The target, a YlxR domain-containing protein: MSGRTHARVCPERTCVGCRERAAKSDLLRIVVIEGECVPDDRGTLPGRGAYVHPALVCFDLAVRRRAFPRAFRAQGPLDTAAARRYVEQAAP

The starting antibody Fv: VH: QVQLVQSGAEVKKPGASVKVSCKAFGYTFTNYFIHWVRQAPGQGLEWVGWISPNLGNTNYAQKFQGRVTMTRDTSISTAYMELSRLRSDDTAVYYCARLSSSDSDDHIWGQGTMVTVSS VL: DIQMTQSPSSVSASVGDRVTIACRASESIDNYLNWYQQRPGKAPQLLIYAASNLASGVPSRFSGSGSGTDFTLTINSLQPEDFATYYCQQGYSSPATFGGGTKLEIK

Computed backbone of the complex, before any changes:
Amino acid sequence: MSGRTHARVCPERTCVGCRERAAKSDLLRIVVIEGECVPDDRGTLPGRGAYVHPALVCFDLAVRRRAFPRAFRAQGPLDTAAARRYVEQAAP
Amino acid sequence: QVQLVQSGAEVKKPGASVKVSCKAFGYTFTNYFIHWVRQAPGQGLEWVGWISPNLGNTNYAQKFQGRVTMTRDTSISTAYMELSRLRSDDTAVYYCARLSSSDSDDHIWGQGTMVTVSS
Amino acid sequence: DIQMTQSPSSVSASVGDRVTIACRASESIDNYLNWYQQRPGKAPQLLIYAASNLASGVPSRFSGSGSGTDFTLTINSLQPEDFATYYCQQGYSSPATFGGGTKLEIK
Repeated sequence: MSGRTHARVCPERTCVGCRERAAKSDLLRIVVIEGECVPDDRGTLPGRGAYVHPALVCFDLAVRRRAFPRAFRAQGPLDTAAARRYVEQAAP
Repeated sequence: QVQLVQSGAEVKKPGASVKVSCKAFGYTFTNYFIHWVRQAPGQGLEWVGWISPNLGNTNYAQKFQGRVTMTRDTSISTAYMELSRLRSDDTAVYYCARLSSSDSDDHIWGQGTMVTVSS
Repeated sequence: DIQMTQSPSSVSASVGDRVTIACRASESIDNYLNWYQQRPGKAPQLLIYAASNLASGVPSRFSGSGSGTDFTLTINSLQPEDFATYYCQQGYSSPATFGGGTKLEIK
């Protein structure tokens, strides 16, 4: 049993916008609180998370594909405005 | 009226720390990230990191990870950047900035803070 | 991280000349590119946002073009106040990254 040591392994998640896999550390976690998509950059908020690249092209694609309502099994529209502002300002 | 005003110039010895302040005027401080960008004499612009004043979370350039801490005090609309274990190549002007990809009126730069690290 | 490469690193030109500065991204950034002008001793000032939109108060002799990976800043009919350093910066994804700069000097 030799030669199987990994130097580093990062968990991966699928971006709900572009549908590509990436390291979890490269993605922004989104949760829903009271009908609002909330960015959870530290990964500490409870609940189901959806992951998206912190780029407007992926965020807007996720909104267009209705990825957040599907991921959270939401019964109505979700407010994505605050999460979108976060992504825009993180990469101005 | 919208502006970012930074603390004054600092002279430090290698191994010390420096904490630069950036006070926001004329807008709702918690609505916008503060980016920190530095520029060594005669050199280009180098992104250090950002802080979300609303959430208090940060993102640092890999080069500064472990040496930089960004904080804020929302009660006085002020962001801070502390850089530790200074070395001579940390000599630079440090800017705080409010940046936007979509509207030029959202772009505001502080006046810069010169930090000189010399023995 | 997305690397931004500017060329040339410096250019020497005369008042009235037309100057073109290039910026290349290491991967597609769509049109999320800003251009800044920096005069000596001053903070950078936004010239162009979203690749081609003039910032408020910027003279029409400045223009930006490009999308994807290749971008250009053009200054038509240089004026004395245009001798400065110019930076591109991508706003596509965090972390924001800058080009190395192009210093525009008087010939």

The site centred on the end of the target's last helix (Y86 to A90) and the tail ending at P92, flanked by loop residue D41 and helical residues L56 and V57. Target residues have no prefix, while binder residues carry H: (heavy) or L: (light), numbered sequentially along each chain. All structures and binding effects here came from computational prediction, not laboratory measurement. Each variant was built from, and compared with, the best design so far: the incumbent.

## Variant 1

The predicted call on H:F33V/L:G91F was greatly reduced binding. H:F33 had rested against Y86, Q89 and A90, its backbone hydrogen-bonded to Q89, while L:G91 only grazed A91 and P92. The variant could not be placed reliably, and the effects of removing one ring and adding another were inseparable. The start remained the incumbent.

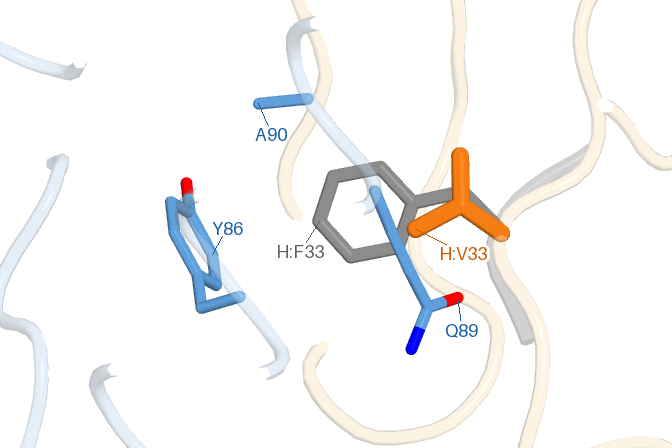
H:F33V is overlaid on the earlier pose, with the old side chain gray, the new one orange, and target Y86, Q89 and A90 blue. Each close-up shows one of several predicted models, with close polar atoms joined by dashes; some don't hold up in repeat predictions, and the text doesn't count them.

## Variant 2

For H:N31E/H:L55S, computed binding was up. H:E31 kept the backbone hydrogen bond to Q89. H:L55 had leaned on Y86, whereas the serine hydrogen-bonded to D41 and lay against R42. A small hydroxyl plausibly suited this charged loop, although neither swap was tested alone. Both were carried forward.

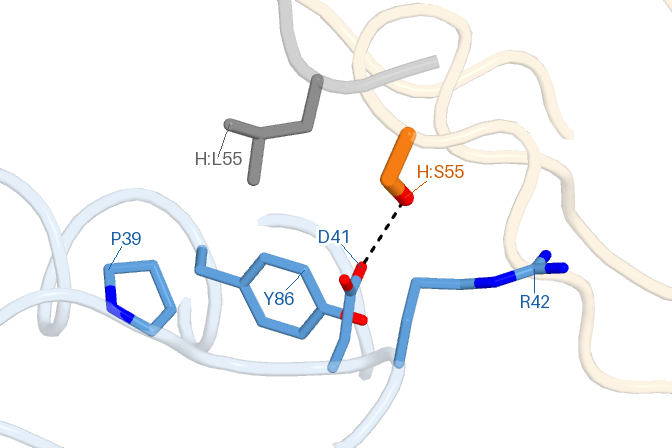
H:L55S is shown with target P39, D41, R42 and Y86.

## Variant 3

With H:F33H/H:S100D, engagement was expected to be severely impaired, and the incumbent stayed. No dependable pose emerged. Histidine offered a smaller, more polar ring to Y86, Q89 and A90, and aspartate put a negative charge where H:S100 had brushed P92 and the acidic E88. Either could have hurt.

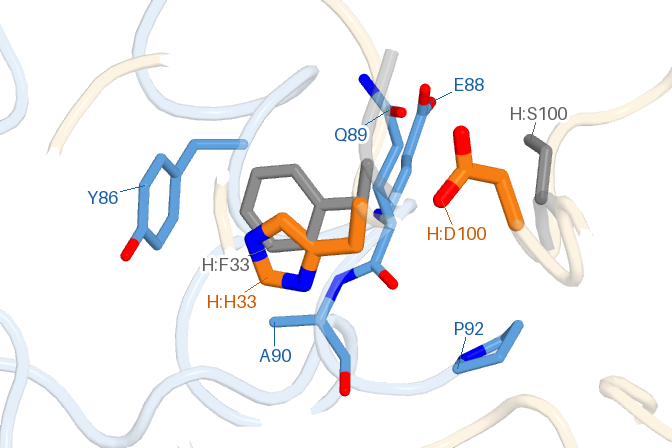
H:F33H/H:S100D is overlaid on the earlier pose beside target Y86, E88, Q89, A90 and P92.

## Variant 4

The H:F33V/H:S100T variant was modelled as a far weaker binder and was dropped. Its position on the target was uncertain. Threonine added only a methyl group at a marginal contact, so suspicion fell on valine, probably too short to cover the helix as H:F33 had.

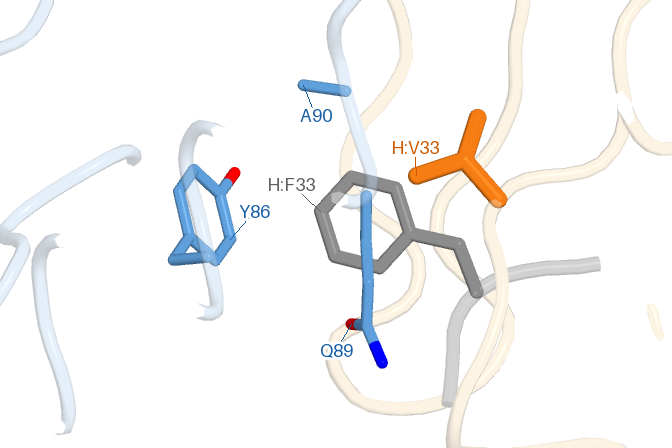
H:F33V is shown with target Y86, Q89 and A90.

## Variant 5

In predicted binding, H:F33Y/H:S101H was a large step backward, and neither swap was kept. H:S101 had hydrogen-bonded to the backbone of E88 and nestled against P92. Histidine may have crowded that spot, or tyrosine's hydroxyl may have fitted poorly against the helix; without a trustworthy pose, the cause stayed open.

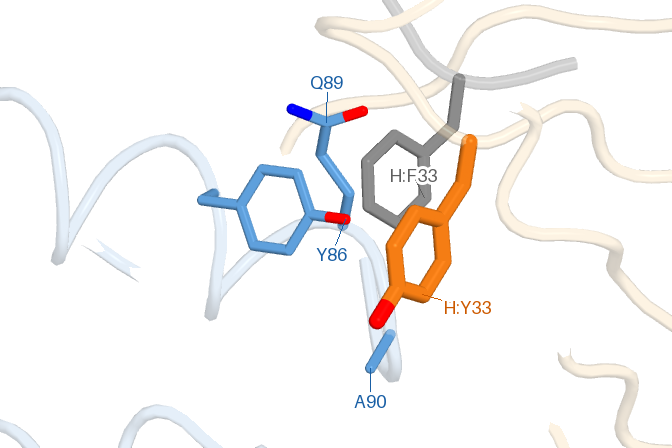
H:F33Y is shown with target Y86, Q89 and A90.

## Variant 6

H:F33Q was classed by prediction as sharply affinity-lowering and was discarded. Again no reliable pose was found, but this swap stood alone. Flexible, polar glutamine apparently could not replace the flat, nonpolar face that phenylalanine presented to Y86, Q89 and A90.

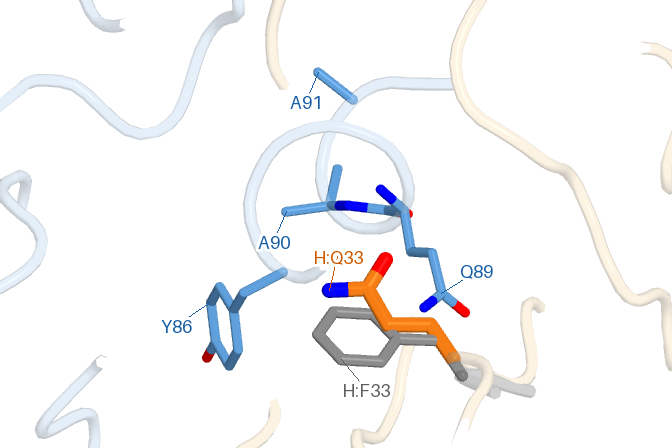
H:F33Q is overlaid on the earlier pose beside target Y86, Q89, A90 and A91.

## Variant 7

The predicted call on H:S100R was enhanced binding. Serine had scarcely reached E88 and P92, whereas arginine lay along E88 and Q89 and formed a salt bridge with E88. Its length and positive charge probably both helped beside this acidic side chain. This variant became the incumbent.

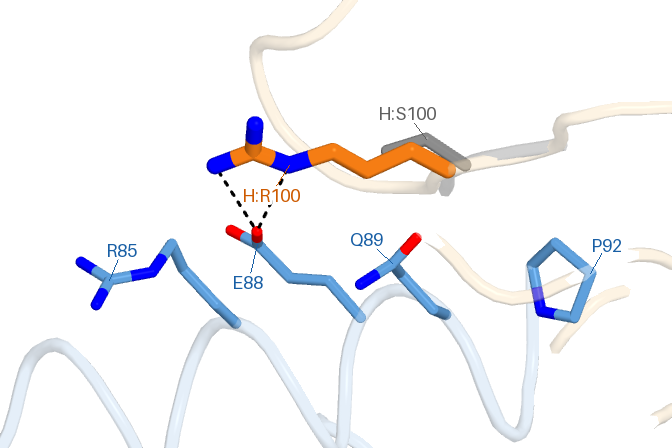
H:S100R is shown with target R85, E88, Q89 and P92.

## Variant 8

For H:S55I/H:S101N, computed binding was down, so the incumbent held. Isoleucine gave up serine's bond to D41 and its packing against R42, making only a backbone hydrogen bond to R42. H:N101 still met E88 and P92, also reached L56, and moved its side-chain hydrogen bond from the backbone of E88 to that of A91. Losing D41 may have outweighed these additions, though the swaps were not separated.

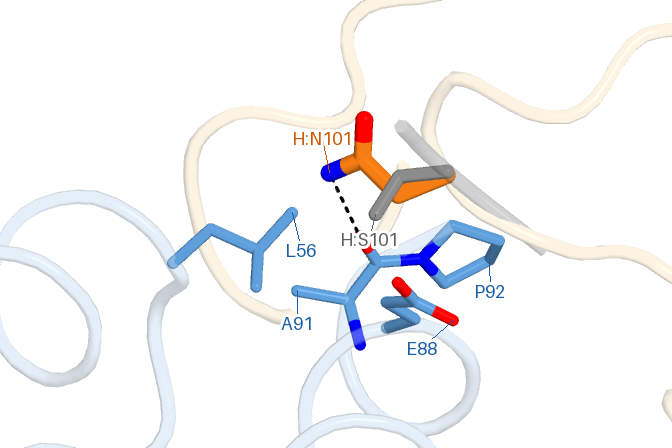
H:S101N is shown with target L56, E88, A91 and P92.

## Variant 9

With H:F33H/L:G91F, engagement was expected to suffer heavily, and the pair was set aside. There was no credible pose to inspect. Removing phenylalanine from Y86, Q89 and A90 could have sufficed, as in variant 6, so the result said little about adding a ring near A91 and P92.

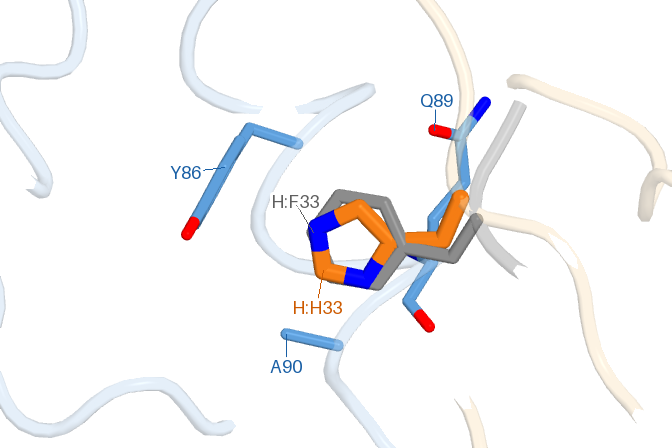
H:F33H is shown with target Y86, Q89 and A90.

## Variant 10

The H:Y32F/L:Y92D variant was modelled as the weaker binder and was not retained. H:Y32 had pressed against Q89, which phenylalanine hardly touched. L:D92 preserved the contact with V57 and added hydrogen bonds to the backbone of L56 and V57. Elsewhere, L:Y32 bonded to D60 and L:S93 met A55, but H:S55 lost its packing with R42, as did H:R100 with E88. Light-chain gains seemingly failed to repay heavy-chain losses.

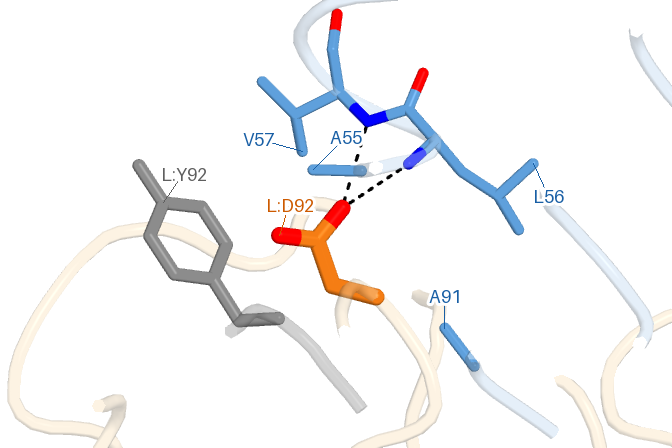
L:Y92D is shown with target A55, L56, V57 and A91.

## Variant 11

In predicted binding, H:R100D was a major setback, so arginine stayed. The swap removed the side chain that had lain along Q89 and paired with E88, and left no convincing pose. A short, negative aspartate could not form that salt bridge and was probably repelled by E88.

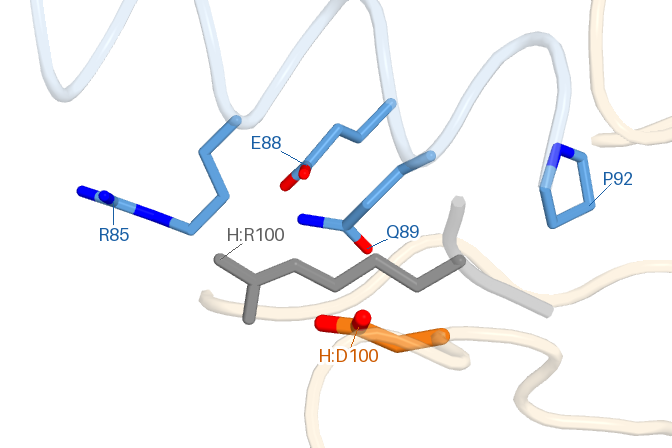
H:R100D is shown with target R85, E88, Q89 and P92.

## Variant 12

L:N34Y was computed to be affinity-lowering and went no further. Asparagine had hydrogen-bonded to the backbone of P92, while tyrosine only skimmed that residue. The bulky ring presumably could not position a donor as the compact amide had, and a new bond from H:S101 to the backbone of A91 apparently did not compensate.

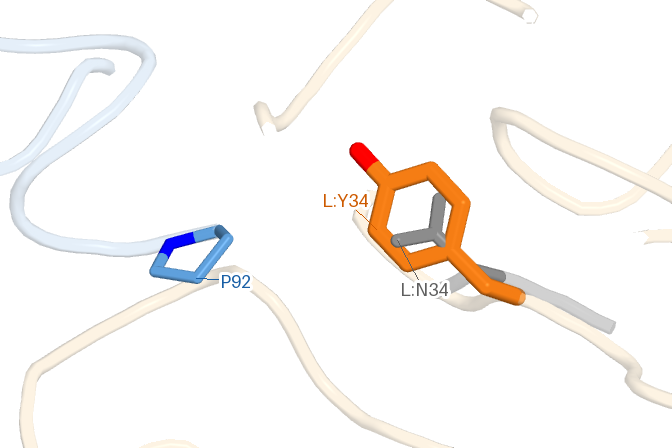
L:N34Y is shown with target P92.

## Variant 13

The predicted call on H:F33S/H:S102G was much reduced binding, leaving the incumbent unchanged. The complex could not be modelled with confidence. H:S102 had by then only glancing contact with R84 and E88, so losing the ring against the helix was the likelier cause, though glycine might also have loosened its loop.

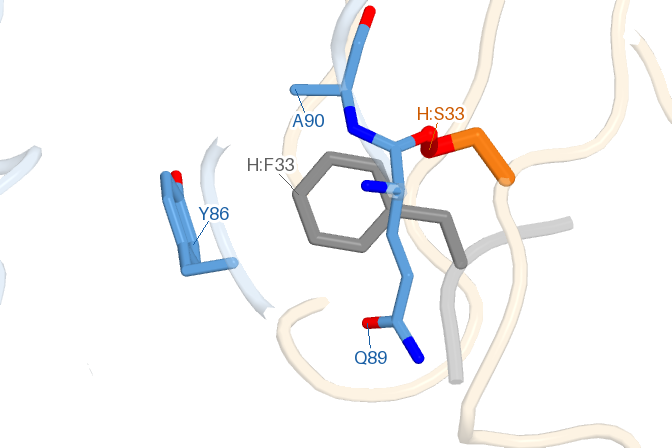
H:F33S is shown with target Y86, Q89 and A90.

## Variant 14

For H:S52N/L:G91Y, computed binding was up, and both swaps joined the incumbent. Each firmed up a faint contact: H:N52 hydrogen-bonded to D41, and L:Y91 settled against A91 and P92. The longer amide plausibly suited the carboxylate, and the ring the nonpolar tail, but neither could be credited alone.

The surroundings shifted too. H:D103 formed a salt bridge with R85, and the backbones of H:E31 and H:S102 bonded to R85 and E88, respectively. H:Y32 lost its packing against Q89, and H:R100 its packing and salt bridge with E88.

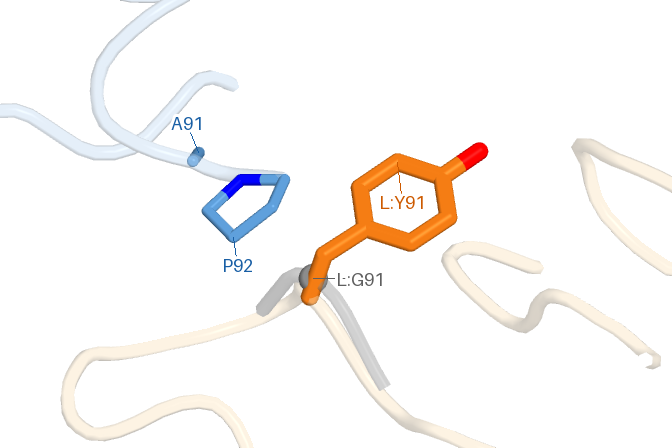
L:G91Y is shown with target A91 and P92.

## Variant 15

With H:F33L/H:D103N, engagement was expected to be greatly impaired, and neither swap was adopted. Leucine held Q89 and A90 but lost Y86, while neutral H:N103 lost the packing and salt bridge with R85. H:R100 returned to E88 and touched R85, but the recent backbone bonds from H:E31 and H:S102 vanished, as did the contact of L:Y91 with A91. The missing ring, the missing charge or both could have been responsible.

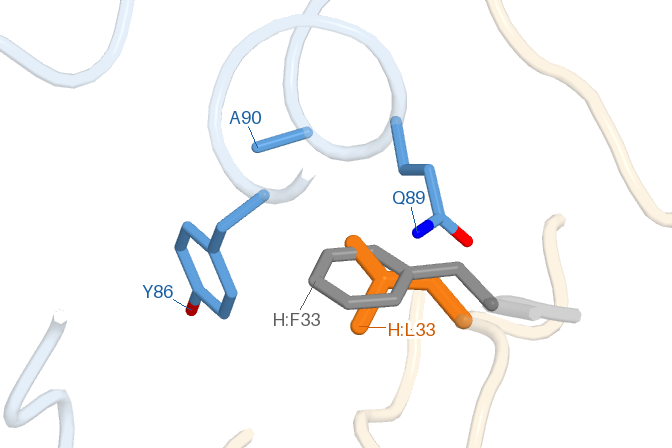
H:F33L is shown with target Y86, Q89 and A90.

## What the predictions favored

The best design was variant 14, carrying H:N31E/H:S52N/H:L55S/H:S100R/L:G91Y. It had a confidently modelled interface and was predicted to bind far better than the start.

Its sequence: VH: QVQLVQSGAEVKKPGASVKVSCKAFGYTFTEYFIHWVRQAPGQGLEWVGWINPNSGNTNYAQKFQGRVTMTRDTSISTAYMELSRLRSDDTAVYYCARLRSSDSDDHIWGQGTMVTVSS VL: DIQMTQSPSSVSASVGDRVTIACRASESIDNYLNWYQQRPGKAPQLLIYAASNLASGVPSRFSGSGSGTDFTLTINSLQPEDFATYYCQQYYSSPATFGGGTKLEIK

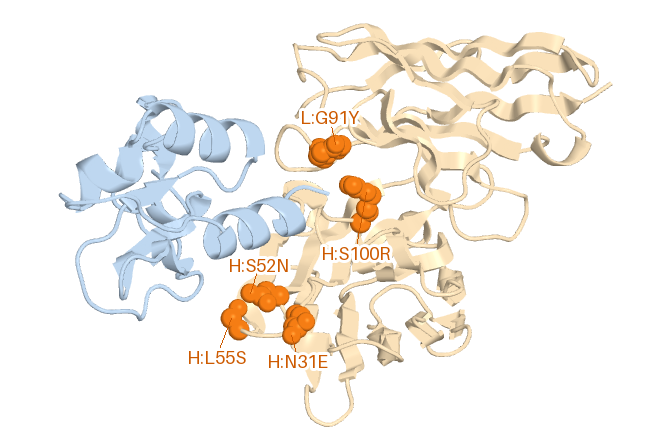
The final complex is shown with the target pale blue, the binder pale orange, and side chains differing from the start as orange spheres.

Above all, the predictions favored phenylalanine at H:33, against Y86, Q89 and A90. Every variant replacing it fared far worse, although only glutamine was tested alone. Nearby, H:H35 and H:W50 hydrogen-bonded to the target's backbone, H:L99 and L:Y91 covered the nonpolar tail, and L:Y32 and L:Y92 laid rings on the L56/V57 patch.

Charged regions appeared to prefer polar partners: small hydrogen-bonding side chains at H:52, H:55 and H:57 around D41, an acid at H:103 facing R85, and arginine at H:100, though its bridge to E88 was absent from the final model. The predictions argued against an acid at H:100 or tyrosine at L:34 and, from paired swaps only, against a hydrophobic side chain at H:55.